The target is the ribosomal processing cysteine protease Prp from Lachnospiraceae, possibly a single domain of it, and the binder is a 68-residue minibinder. All structures and outcomes here are computed predictions, and none has been measured in the laboratory.

Target sequence: MPSVVFLYSERSETGMIHVKIRPDGLSVDGHAGAGPYGHDIVCAAVSALTFTLEAALRELSQDGIESCTEPAGHVSVKWQKLSDTGRAYVDAWFLGICMVANSYNCITFV

Starting design: SNEMGKKLVGTLAVAIQAAEKIGGKEFASRFRAVIKALKAIFEKNKDEMSQDIRDDFNDKVDELEDLL

The binder lays two helices against a target helix and the strands beside it. Its first helix meets target C98, A101, N102, F109 and I21, the connecting loop reaches target P23 and F94, and its second helix covers target I21, R22, D91, F94 and L95. Each mutant is made from, and compared with, the best design so far, initially this one.

What does the edit T11A do? Binder T11, in the first helix, rests against target C98. The mutant is predicted to bind far worse and has no reliable placement on the target. Alanine lacks threonine's methyl and hydroxyl groups, so it may leave a gap beside the cysteine.

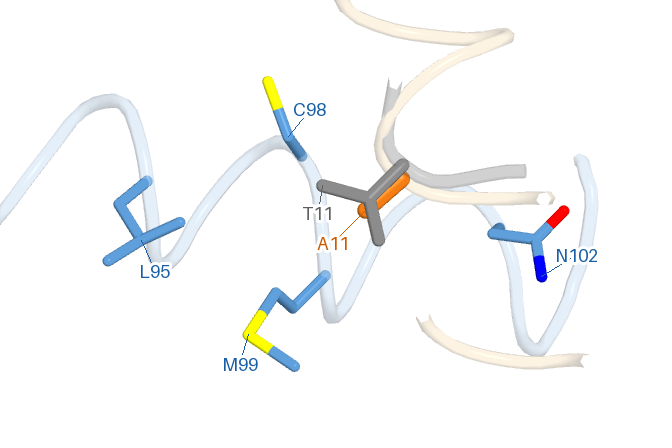
T11A near target L95, C98, M99 and N102, with the old side chain gray, the new one orange and target residues blue. In every panel, a dashed line is a polar contact in that particular model; only those that persist from model to model count as bonds in the text.

How do K7Y, A18I and F31Y fare together? In the first helix, K7 grazes target N102 and A18 contacts target F94 and F109; in the second, F31 lies against target I21 and F94. This mutant ranks far lower, with its position uncertain. Added bulk or a hydroxyl among nonpolar groups could be responsible, but the edits cannot be separated.

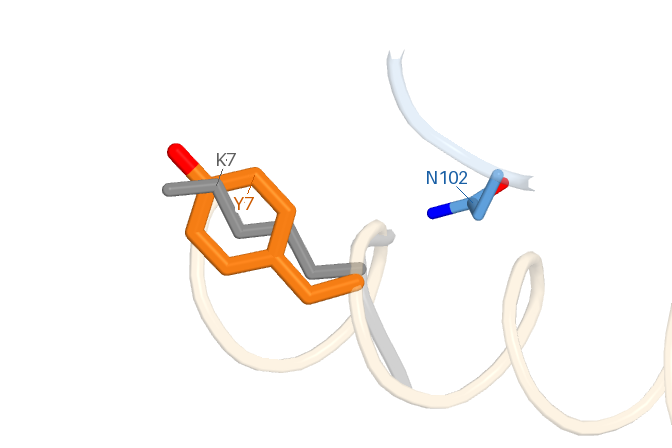
K7Y beside target N102, with the mutant laid onto the earlier design's pose.

What about reversing a charge with K21E? Binder K21, in the first helix, leans on target F109. The modelled interaction gets much weaker, and no dependable arrangement emerges. Lysine's long chain and positive tip suit an aromatic ring, probably better than a short, negative glutamate does.

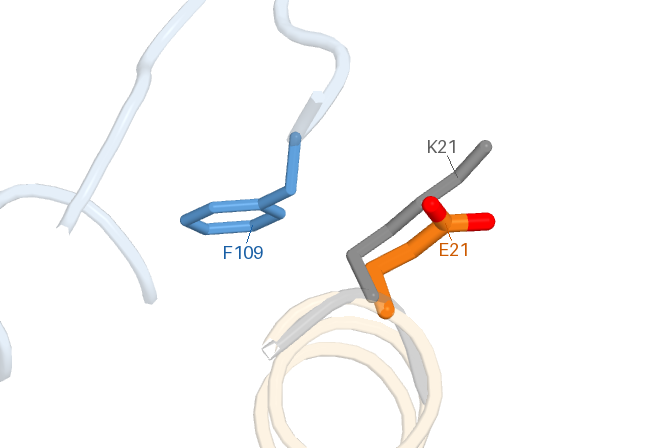
K21E beside target F109.

What happens with V14A, Q17F and L38F? In the first helix, V14 nestles among target C98, A101, N102 and F109, and Q17 brushes F109; in the second, L38 meets target L95. The combination is expected to hurt greatly and leaves the docking unresolved. Shrinking the valine could open a hollow, and the new rings could crowd their neighbors, but no single cause is isolated.

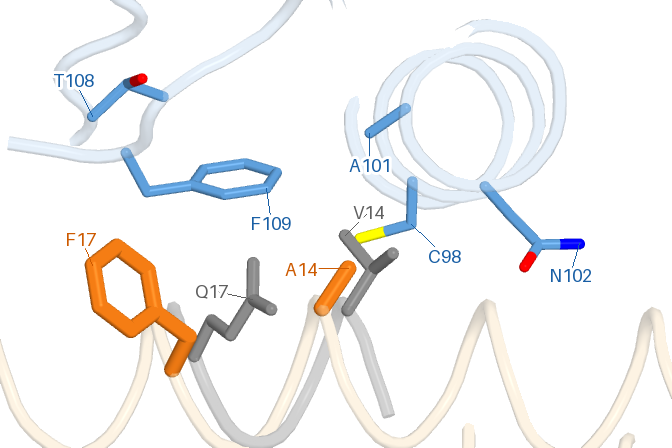
V14A and Q17F near target C98, A101, N102 and F109.

And T11H with F27I and R30F? Binder T11 touches target C98, loop residue F27 touches target F94, and R30, in the second helix, hydrogen-bonds to the backbone of target R22. Predicted binding is far worse, with no trustworthy placement. Phenylalanine cannot make that hydrogen bond and histidine may fit poorly, though any of these edits could be the cause.

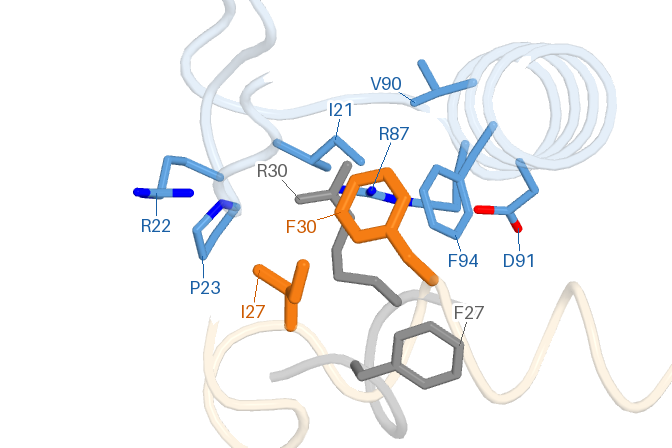
R30F and F27I near target I21, R22, P23, D91 and F94.

What comes of I22T? Binder I22, at the end of the first helix, contacts target I21. The mutant ranks higher and becomes the best design so far. Threonine keeps that contact while its surroundings shift: binder T11 gains target M99, F27 moves onto target I21 and R22, A18 and F27 leave target F94, and R30 loses its backbone hydrogen bond. The smaller side chain may let the binder settle differently.

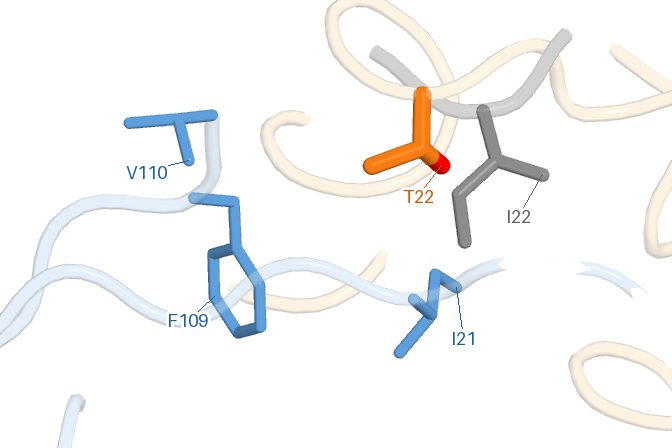
I22T near target I21, F109 and V110.

With T22 carried forward, what does A37L do? Binder A37, in the second helix, only skims target L95. The modelled interaction becomes far weaker, and the binder's position is unclear. Leucine would suit L95 chemically, so space may be the limitation.

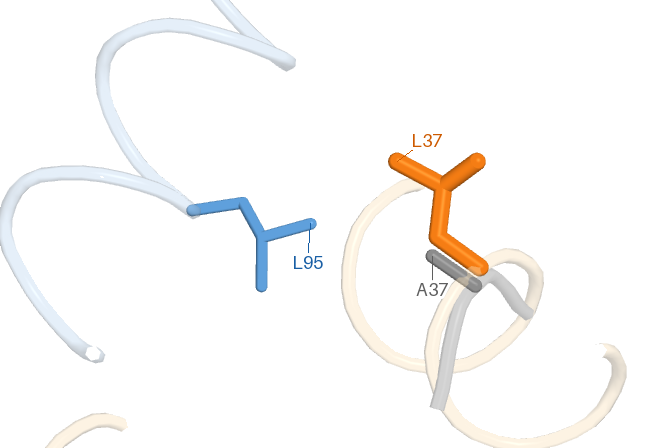
A37L beside target L95.

How does R30Q compare? Binder R30 now forms a salt bridge with target D91 and lies against target F94. The edit is expected to hurt badly, and no convincing pose results. Glutamine gives up the charge and offers less surface to cover F94, so it probably brings nothing to replace what is lost.

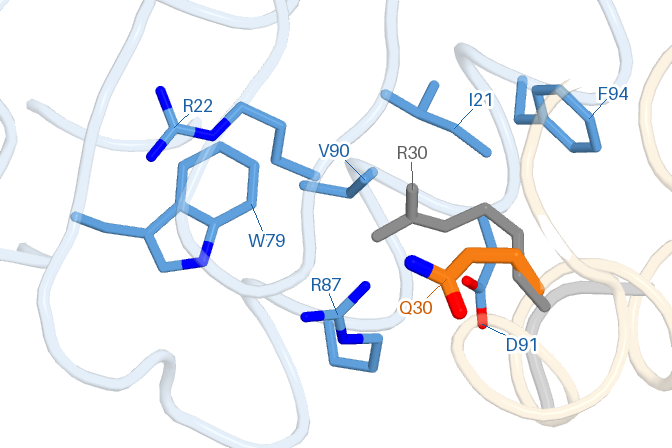
R30Q near target I21, R22, D91 and F94.

What is the effect of A33E? Binder A33, in the second helix, sits against target D91. The mutant ranks far lower. Glutamate still touches D91, which puts negative charges side by side, and their repulsion is the likely cost.

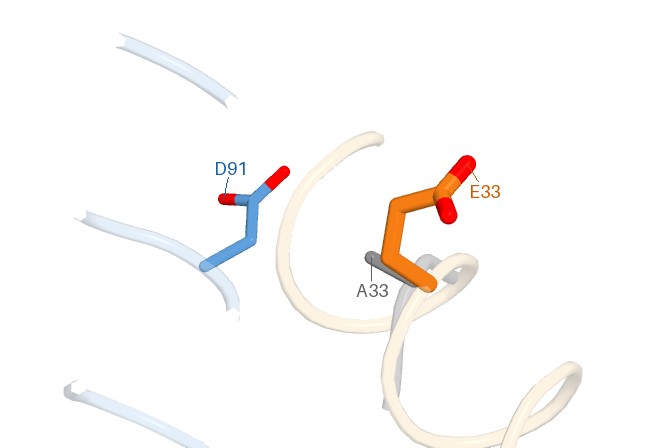
A33E beside target D91.

What about A18L? Binder A18 now contacts target F109. This mutant is predicted to bind much worse and cannot be placed with confidence. Together with the earlier mutant containing A18I, it suggests that there is little room here for a larger side chain.

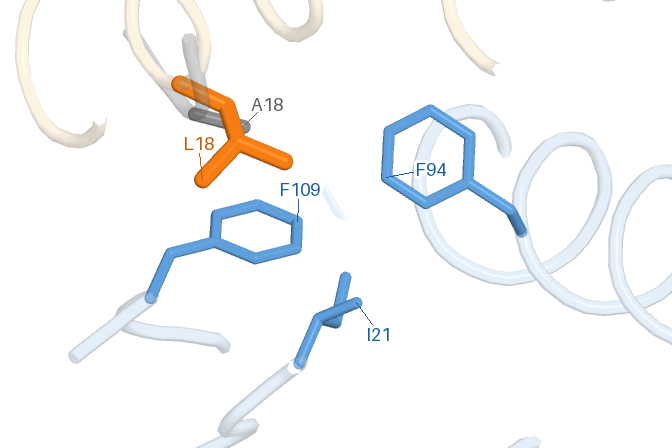
A18L near target I21, F94 and F109.

How does A15Q turn out? Binder A15, in the first helix, lightly touches target C98. The modelled interaction weakens sharply, leaving no settled arrangement. Such a faint contact explains little, but a longer polar side chain may not fit between the two proteins.

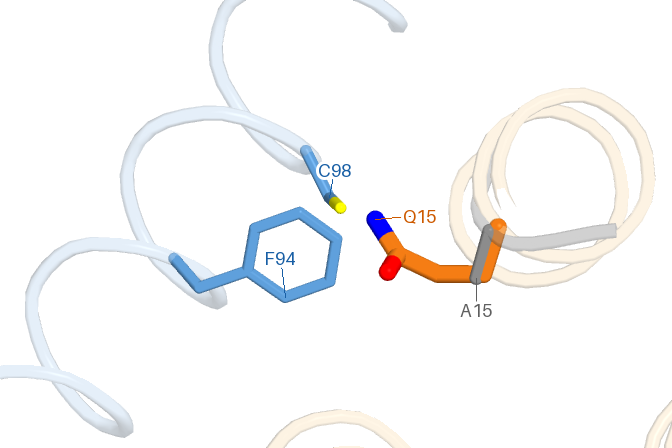
A15Q near target F94 and C98, with the mutant laid onto the earlier design's pose.

What does the edit V14T change? Binder V14 fills the space among target C98, A101, N102 and F109. The mutant ranks far lower. Threonine keeps C98 and F109 but loses A101 and N102. Since it is shaped much like valine, the likely problem is a hydroxyl where a nonpolar methyl fits better.

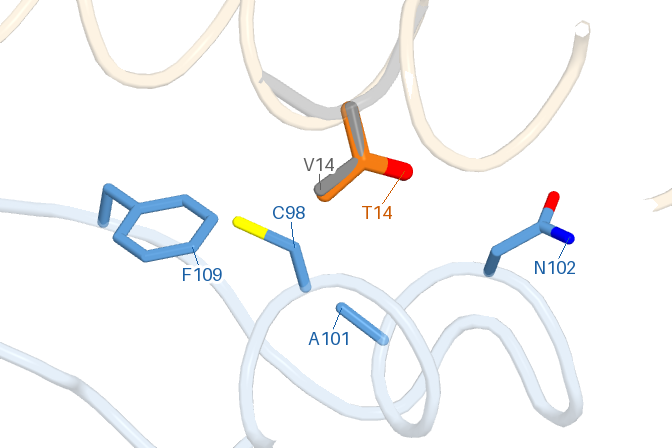
V14T among target C98, A101, N102 and F109.

And G10Q? Binder G10, in the first helix, makes a glancing contact with target N102. The edit is expected to hurt greatly, and the docking becomes uncertain. Having no side chain, glycine may allow a close approach that glutamine obstructs.

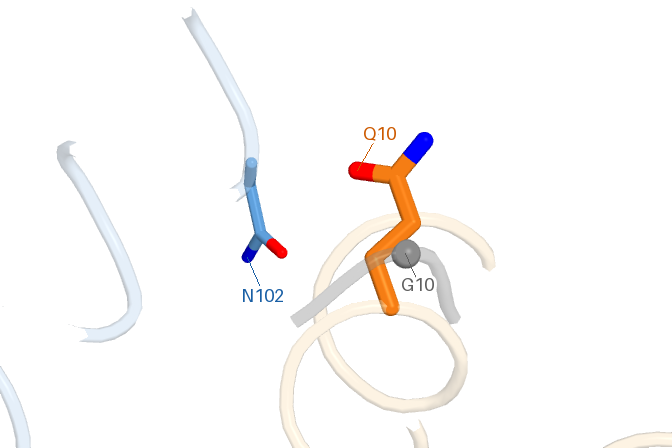
G10Q beside target N102.

What happens in the loop with F27N? Binder F27 lies against target I21, R22 and P23. The mutant is predicted to bind better and becomes the best design so far. Asparagine keeps I21 and R22 but releases P23. Binder E26 gains a salt bridge with target R22, R30 reaches target V90, and F31 gains contact with target I21. A compact polar residue may let the loop and nearby helix fit more closely.

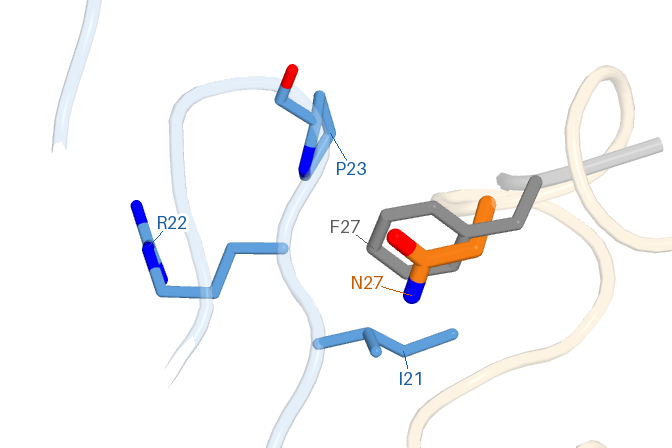
F27N near target I21, R22 and P23.

With T22 and N27 in place, what does V14G do? Binder V14 still contacts target C98, A101, N102 and F109. The modelled interaction gets far weaker. Glycine merely brushes F109, and although binder A18 regains target F94, K7 loses a backbone hydrogen bond to target N102. Removing the side chain probably empties the pocket and may also loosen the helix.

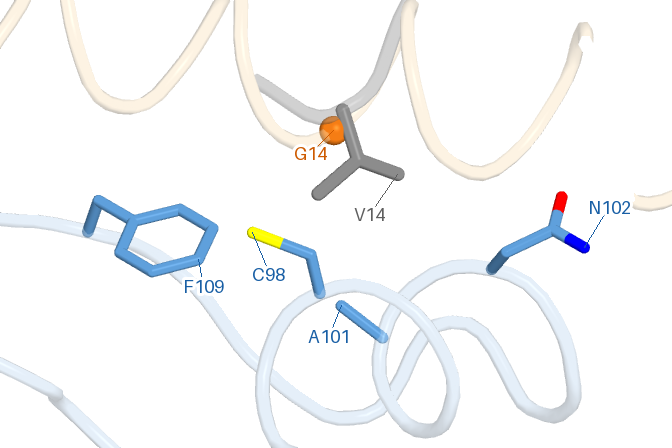
V14G among target C98, A101, N102 and F109.

How do K7Q, S29P and R30Y fare together? Binder K7 has its backbone hydrogen bond to target N102. Near the start of the second helix, S29 makes no lasting target contact, while R30 touches target V90 and F94 and pairs with target D91. The mutant ranks higher, and all its edits are kept.

Q7 retains its bond and adds another to N102, and P29 grazes target R87 and D91. Y30 gives up the salt bridge but lies against target I21, R22, V90 and F94 and hydrogen-bonds to the backbone of target R22 and G25. Binder N27 also gains a hydrogen bond to the backbone of target I21. A ring with a polar tip plausibly suits position 30, but the credit cannot be divided among the edits.

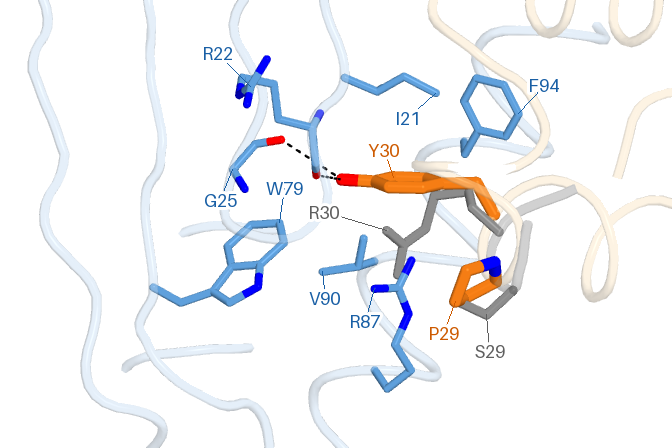
R30Y and S29P near target I21, R22, G25, R87, V90 and F94.

That mutant is the best overall, carrying K7Q, I22T, F27N, S29P and R30Y. It is predicted to bind far better than the starting design, with a confidently modelled interface.

Final design: SNEMGKQLVGTLAVAIQAAEKTGGKENAPYFRAVIKALKAIFEKNKDEMSQDIRDDFNDKVDELEDLL

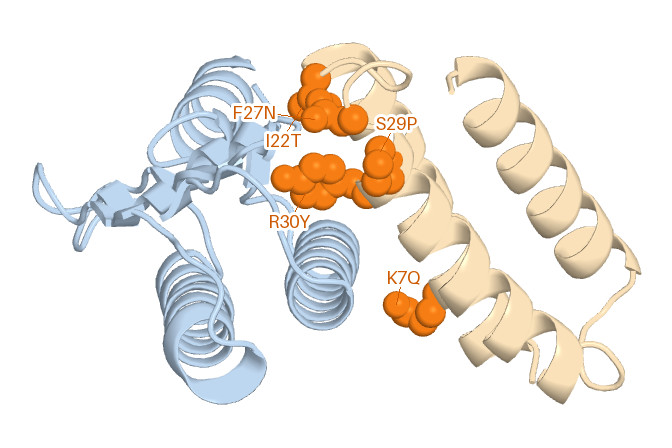
The final complex, with the target pale blue, the binder pale orange and side chains that differ from the start as orange spheres.

For this target, the predictions favor a snug, largely nonpolar center. Binder position 14 wants valine against target C98, A101, N102 and F109, with T11 against target C98 and M99, and A18 and K21 against target F109. Binder F31, V34 and L38 cover target I21, F94 and L95, though none was changed alone.

Toward the edges, the predictions favor polar groups with partners. Threonine at binder position 22 and asparagine at 27 are each expected to help beside target I21, with binder E26 pairing with target R22. Glutamine at 7, bonded to target N102, and tyrosine at 30, bonded to the target backbone, are supported only as a set with proline at 29.

The predictions argue against enlarging binder G10, A15, A18 or A37, shrinking T11, making position 14 smaller or polar, placing glutamine at 30, and putting glutamate at 21 or 33, opposite target F109 or D91.